Editing an antibody Fv against a Cupriavidus DUF2188 protein

The binder covered a patch of strands and adjoining loops on the DUF2188 domain-containing protein from Cupriavidus, a surface that mixes histidines and charged side chains with a few hydrophobic ones. All structures and binding effects described here came from computation, and none was measured.

Target sequence: MASKNIHVVPTYNGWAVQLEGGSGNEQRFTCQQHAIATGTEKAKRAKVELLIHGRDGQIHERNSFGQDTPDVQG

Starting Fv: VH: EVKLEESGGGLVQPGRSMKLSCVASGFTFSDKAMNWVRQSPEKGLEWIAQITLTAVGSETYYSDSVKGRFTISRDDSKSSVYLQMKNLRSEDMGIYYCTWFNGGSQNWGQGTSVTVSS VL: DVVMTQTPLSLPVSLGDQASISCRSSQSLDDEDEPTYLHWYLQKPGQSPKLLIHRVSNRASGVPDRFSGSGSGTDFTLKISRVEAEDLGVYFCSQHSNLLRTFGGGTKLELK

The two are predicted to dock like this:
Amino acid sequence: MASKNIHVVPTYNGWAVQLEGGSGNEQRFTCQQHAIATGTEKAKRAKVELLIHGRDGQIHERNSFGQDTPDVQG
Amino acid sequence: EVKLEESGGGLVQPGRSMKLSCVASGFTFSDKAMNWVRQSPEKGLEWIAQITLTAVGSETYYSDSVKGRFTISRDDSKSSVYLQMKNLRSEDMGIYYCTWFNGGSQNWGQGTSVTVSS
Amino acid sequence: DVVMTQTPLSLPVSLGDQASISCRSSQSLDDEDEPTYLHWYLQKPGQSPKLLIHRVSNRASGVPDRFSGSGSGTDFTLKISRVEAEDLGVYFCSQHSNLLRTFGGGTKLELK
């Protein structure tokens, strides 16, 4: 069973956190910071990427959380 | 290089339907929200519709001027976005551009002309 | 909907002049979460619009540094420090908010 990436997307009056390709359950927020915090927690728990969309509908940021090499120090 | 090529325009009578197509290349199409914008001498540039990424459900948004009459759709396997236009009116006449906007990138097609004439 | 108003509608210039074009929104474009999505385009006759400035003040690739953008809130300005023949055409501003977009009515930069 494959874990799906987490998305923070804009909505008419705020933001939502949802699974990639998912249907149904999304959490809604009025503030992007809260959506990002919730999405980050979900992505960390599932060890997937968090994709943050801007109000233009485009992906602006991708954050990866620790699938294979969680601690690669440079 | 990024390319966007619109097609499907032409002459149409009021009340009829027309479907526009836009084929994209030179970028990862599935990662982009896609838009239609039209231009007329009377109203200038007017945003018409957006479709978001398939990964987030291909949500659609419309300007009030076309809501209920126009439908935007995408087919990522063909790197294409479409605009189905129903019940066309004279005020829908213009050049229709397929576009996407993001910081730093400039991507408009050449446009396809729609003439609504009785 | 956010209405974008550009002034002037026509701006006659001589080559080498400074030019200033105003774009005003019907409501603030400030956003606590993100940069202001206020963009400027130039459309030359027979061509599609081309991006000049994105997010108020950032020049698109290949745009000369004689173009600059500024502003916040409801008031935005595009300036051209020394107009050249290739700068003639129609300038549009645009905004993105709540997944909706609107354009200004355009400003024609033309020779006196």

Numbering is sequential along each chain. At the start, both antibody chains gathered around the target loop from Arg55 to Ile59, while CDR-H2 also lay against the strands bearing target His7, Val9 and His53. Each design was made from the best one so far, called the parent, and compared with it.

The first design was heavy p.Asn102Arg/light p.Tyr37Arg. Heavy Asn102 had rested against target Gln58, and light Tyr37 had touched target Arg55 and hydrogen-bonded to target His60. Predicted affinity fell, and the starting Fv remained the parent. Heavy Arg102 bonded to the backbone of target Ile59 and His60, and light Arg37 formed a salt bridge with target Asp56. These gains may not have repaid the loss of the tyrosine contacts.

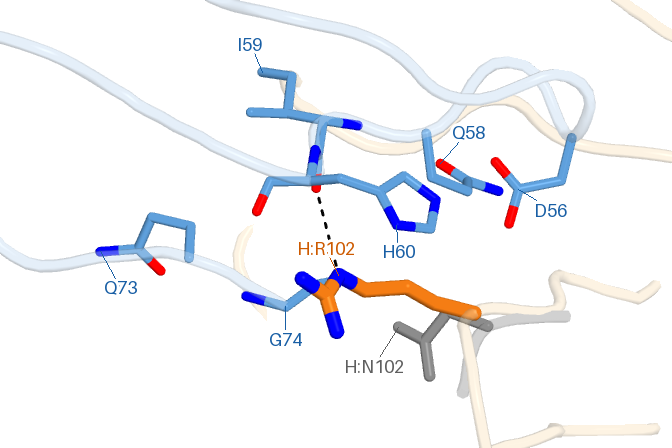
Heavy p.Asn102Arg near target Asp56, Gln58, Ile59 and His60, with the old side chain gray, the new one orange and target residues blue. In every panel, a dashed line is a polar contact in that particular model; the discussion ignores those that don't recur across predictions.

Heavy p.Gly103Glu changed a CDR-H3 residue that had no lasting contact with the target. The modelled interface improved, and this design became the parent. The glutamate only grazed target Asp56, but elsewhere light Glu34 gained a salt bridge with target Arg55, heavy Tyr61 met target Tyr12, and light Asp33 traded target Trp15 and Gln32 for Cys31. The benefit may therefore have been indirect, through a shift in how the loops sat.

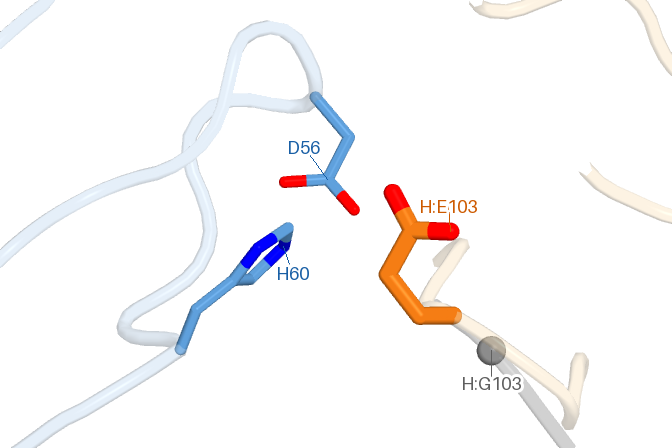
Heavy p.Gly103Glu beside target Asp56 and His60.

Next came heavy p.Ala55His/heavy p.Val56His in CDR-H2. The alanine had touched target Glu20 and shared a backbone hydrogen bond with target Gly21, while the valine had nestled against target His7, Val9 and His53. Predicted affinity fell sharply, and the parent stayed. No reliable binding pose emerged, so crowding by the two rings was only a guess.

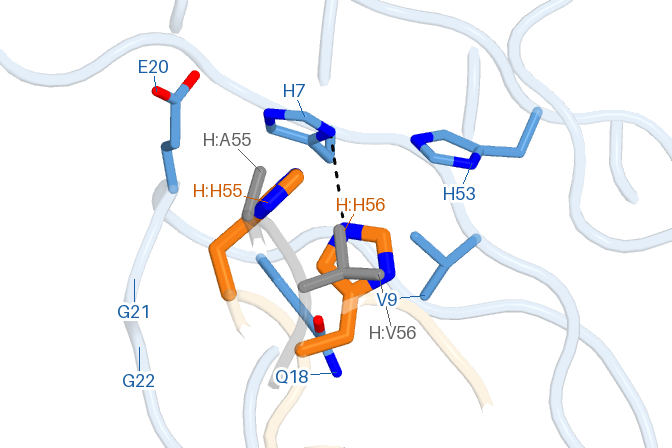
Heavy p.Ala55His/heavy p.Val56His with target His7, Val9, Glu20, Gly21 and His53.

Heavy p.Ala55Lys/light p.His96Lys replaced the same alanine and a CDR-L3 histidine that had lain against target Arg55 and Asp56. The pair was expected to hurt badly and was dropped. The complex was too uncertain for its contacts to explain why, though a positive charge near target Arg55 could have been unfavorable.

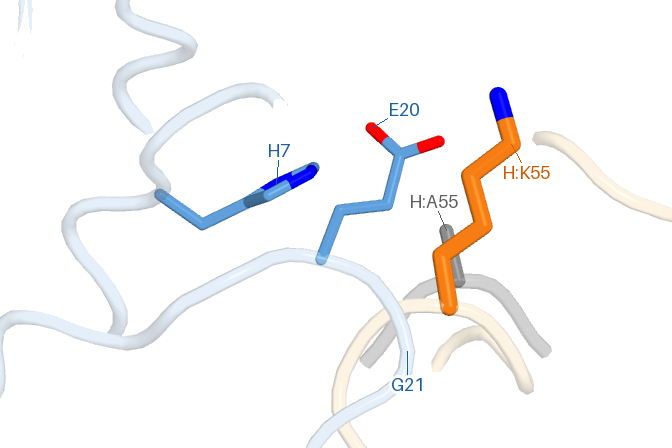
Heavy p.Ala55Lys near target His7, Glu20 and Gly21.

In light p.Tyr37Phe/light p.Leu99Tyr, the outgoing tyrosine had touched target Arg55, and the leucine had covered target Pro10 and Thr11. The modelled interface deteriorated, so neither edit was kept. Both new residues held those contacts, and light Tyr99 added a hydrogen bond to the backbone of target Pro10. However, light Asp33 left target Cys31 and light Leu100 left target Tyr12, suggesting that neighboring residues had been displaced.

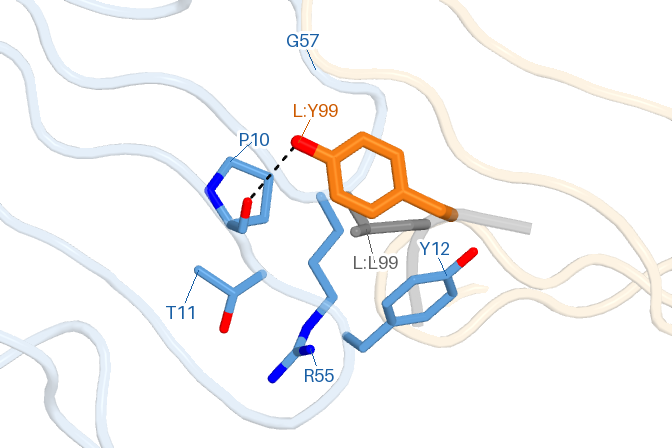
Light p.Leu99Tyr with target Pro10, Thr11 and Tyr12.

Heavy p.Leu53Val/light p.Asp33Tyr altered a leucine seated on target His53 and Ile59 and an aspartate next to target Cys31 and Gln33. Predicted affinity fell, leaving the parent in place. The valine scarcely reached target His53, and the tyrosine retained only target Gln33. Lost hydrophobic packing from the shorter valine was a plausible cause, though the two edits were not separated.

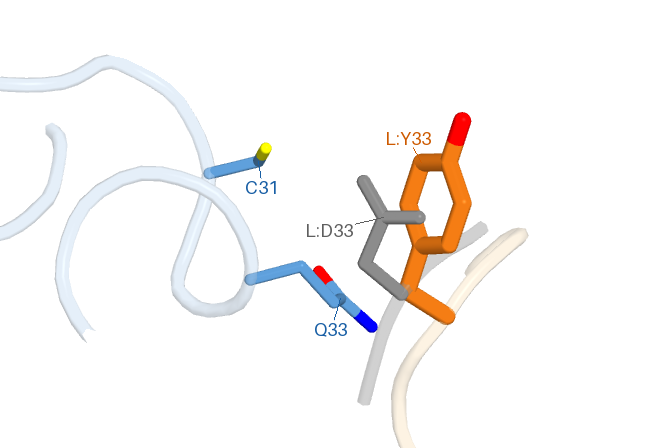
Light p.Asp33Tyr beside target Cys31 and Gln33.

The next design carried heavy p.Ala33Tyr/light p.Leu99Ile. Heavy Ala33, in CDR-H1, had sat against target Gly57 with its backbone bonded to target Gln58, and light Leu99 had covered target Pro10 and Thr11. Predicted affinity was about unchanged, and the parent was retained. The isoleucine kept the leucine's contacts, and the tyrosine hydrogen-bonded to target His53. The bond to target Gln58 disappeared, as did one from heavy Gln50 to target Asp56, so gains and losses may have cancelled.

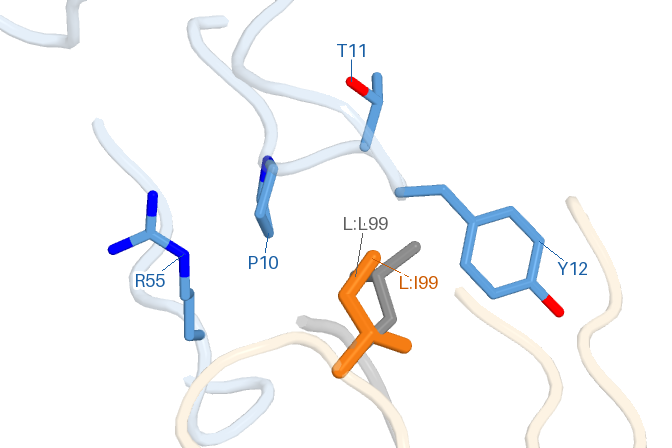
Light p.Leu99Ile near target Pro10, Thr11 and Tyr12.

Heavy p.Ala55Met/heavy p.Asn102Phe replaced the alanine by target Glu20 and Gly21 and an asparagine that now only brushed target Asp56 and Gln58. Predicted affinity rose, and both edits were carried forward. The methionine kept the alanine's contacts and also reached target His7, while the phenylalanine lay against target Gln58 and His60. Either or both may have helped by covering more surface without adding charge.

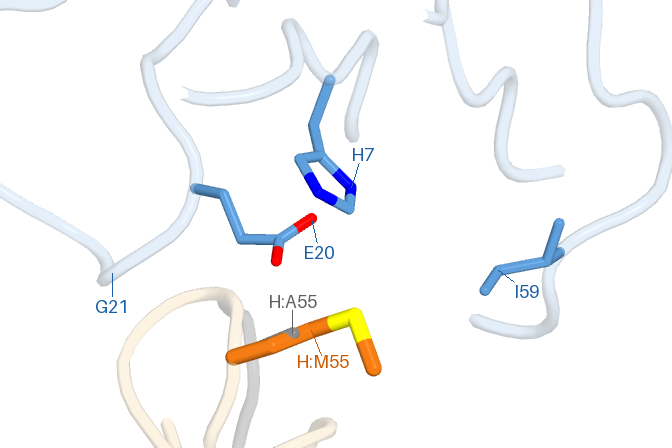
Heavy p.Ala55Met with target His7, Glu20, Gly21 and Ile59.

Heavy p.Leu53Asn/heavy p.Phe102Gly then changed the leucine on target His53 and Ile59 and the ring on target Gln58 and His60. The modelled interface deteriorated, and the design was set aside. Both replacements made only glancing contact. Light Asp31 and Asn98 gained polar interactions with target Arg55, apparently too little to offset the lost packing.

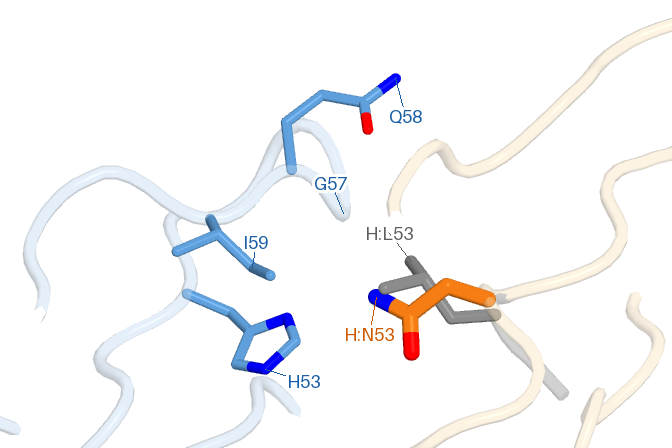
Heavy p.Leu53Asn near target His53, Gly57, Gln58 and Ile59.

Heavy p.Ala33Leu/heavy p.Glu103Tyr involved the alanine against target Gly57 and Gln58 and a glutamate that had skimmed target Asp56 and His60. A steep fall in predicted affinity left the parent as it was. The binder could not be placed with confidence, so no contacts explained the result, although two bulkier residues may have fitted poorly around the target loop.

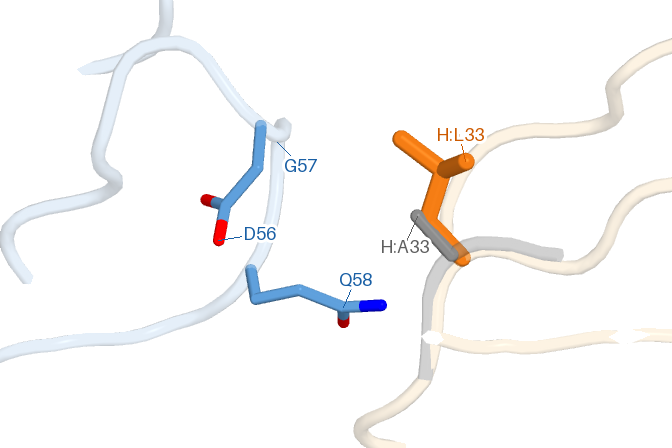
Heavy p.Ala33Leu beside target Asp56, Gly57 and Gln58.

In heavy p.Phe101Gly/light p.His96Met, the phenylalanine had bonded to target Gln58 through its backbone, and the histidine had touched target Arg55. These edits were expected to help, and the design became the parent. Glycine preserved the backbone bond, suggesting that the ring was dispensable, while methionine lay along both target Arg55 and Asp56. Its flexible, uncharged side chain may have fitted that loop better, but neither edit was tried alone.

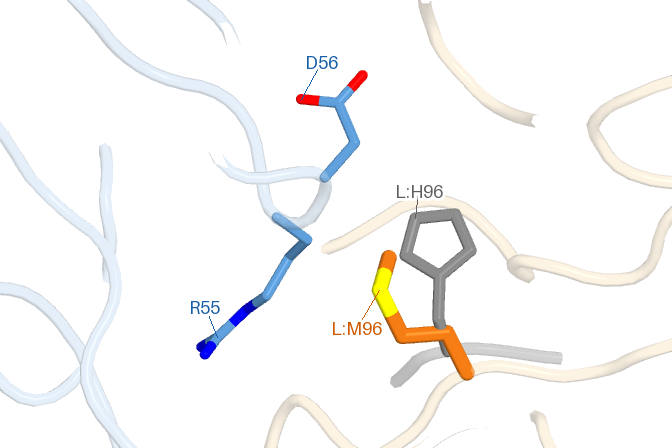
Light p.His96Met with target Arg55 and Asp56.

Heavy p.Phe102Ser/light p.Leu99Pro exchanged the ring on target Gln58 and a leucine now spanning target Pro10, Thr11 and Tyr12. Predicted affinity fell, and the parent stood. Serine still touched target Gln58 and bonded to target His60, but proline made no stable contact, and heavy Glu103 lost a backbone bond to target Asp56. Loss of the leucine's packing probably contributed.

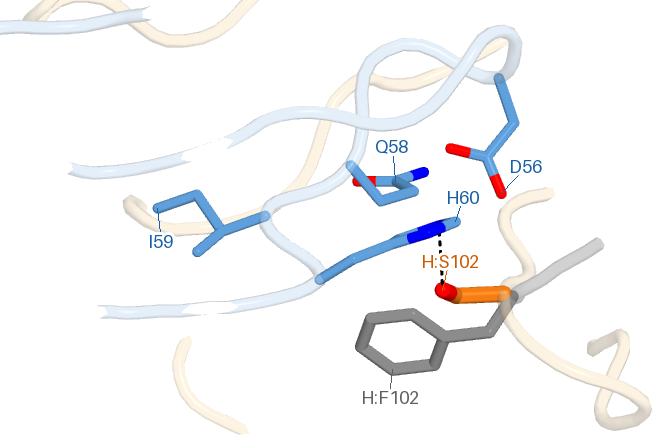
Heavy p.Phe102Ser near target Asp56, Gln58, Ile59 and His60.

Heavy p.Trp100His/light p.Leu99Tyr changed a tryptophan that had only grazed target Gln58, along with the leucine across target Pro10 to Tyr12. The modelled interface deteriorated markedly, and both edits were discarded. The histidine remained marginal, the tyrosine held only target Tyr12, and heavy Glu103 again lost its bond to target Asp56. The tryptophan may have supported the shape of CDR-H3, a role that target contacts would not reveal.

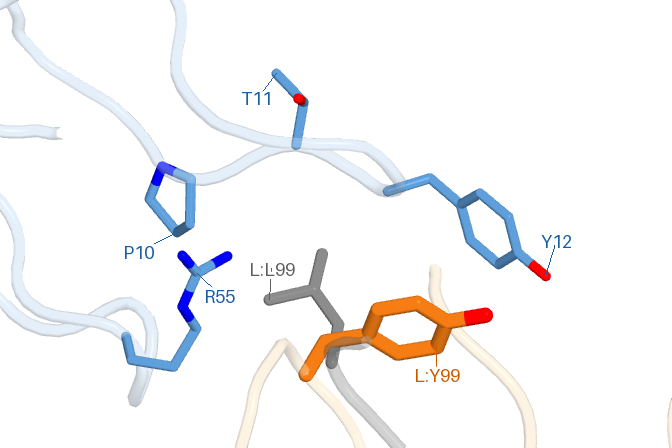
Light p.Leu99Tyr beside target Pro10, Thr11, Tyr12 and Arg55.

Light p.Asp33Asn removed the charge from a CDR-L1 residue touching target Cys31. Predicted affinity held about level, and the edit was not adopted. Asparagine made the same contact, suggesting that the charge mattered little here.

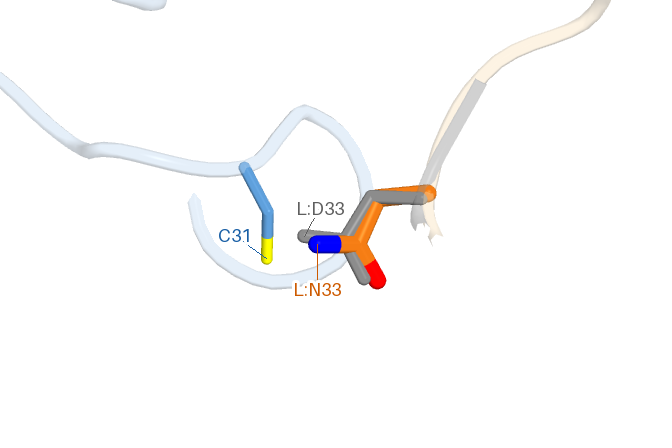
Light p.Asp33Asn next to target Cys31.

Heavy p.Ala33Leu/light p.Tyr37Pro replaced the alanine at target Gly57 and Gln58 and the tyrosine on target Arg55. The combination was expected to hurt greatly and was not kept. Proline still touched target Arg55, but leucine lost the alanine's contacts and merely brushed target Asp56. Heavy Gln50, Val56 and Phe102 also lost contacts, as though the heavy chain had been pushed out of position.

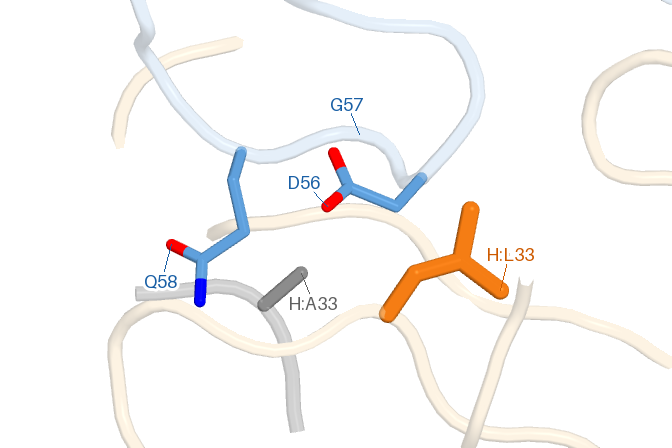
Heavy p.Ala33Leu with target Asp56, Gly57 and Gln58.

The best design overall was heavy p.Ala55Met/heavy p.Phe101Gly/heavy p.Asn102Phe/heavy p.Gly103Glu/light p.His96Met. Its interface was modelled with confidence, and its predicted affinity was far above that of the starting Fv.

Final Fv: VH: EVKLEESGGGLVQPGRSMKLSCVASGFTFSDKAMNWVRQSPEKGLEWIAQITLTMVGSETYYSDSVKGRFTISRDDSKSSVYLQMKNLRSEDMGIYYCTWGFEGSQNWGQGTSVTVSS VL: DVVMTQTPLSLPVSLGDQASISCRSSQSLDDEDEPTYLHWYLQKPGQSPKLLIHRVSNRASGVPDRFSGSGSGTDFTLKISRVEAEDLGVYFCSQMSNLLRTFGGGTKLELK

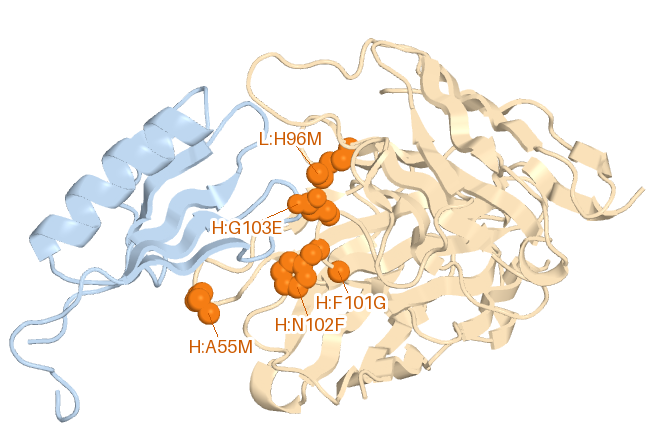
The whole final complex, with the target pale blue, the binder pale orange and side chains that differ from the start as orange spheres.

The predictions favored a binder that enclosed the target from Arg55 to His60. Backbone hydrogen bonds came from small residues at heavy 33 and 101 and from glutamate at heavy 103, the only retained edit tried alone. Heavy Gln50 bonded to target Asp56, and phenylalanine at heavy 102 covered target Gln58. Around target Arg55, the favored set was an acid at light 34, tyrosine at light 37 and methionine at light 96. On the flanks, the predictions preferred aliphatic side chains: heavy Leu53, Met55 and Val56 over target His7, Val9, His53 and Ile59, and leucine, or perhaps isoleucine, at light 99 by target Pro10 and Thr11.

They disfavored designs that introduced lysine or arginine at the positions tried, put histidines into CDR-H2, or placed prolines in the light-chain loops. The same held for valine or asparagine at heavy 53, leucine at heavy 33 (although tyrosine was tolerated), tyrosine at light 99 and histidine at heavy 100. Each of these cautions came from paired edits, so the share owed to any one residue remained uncertain.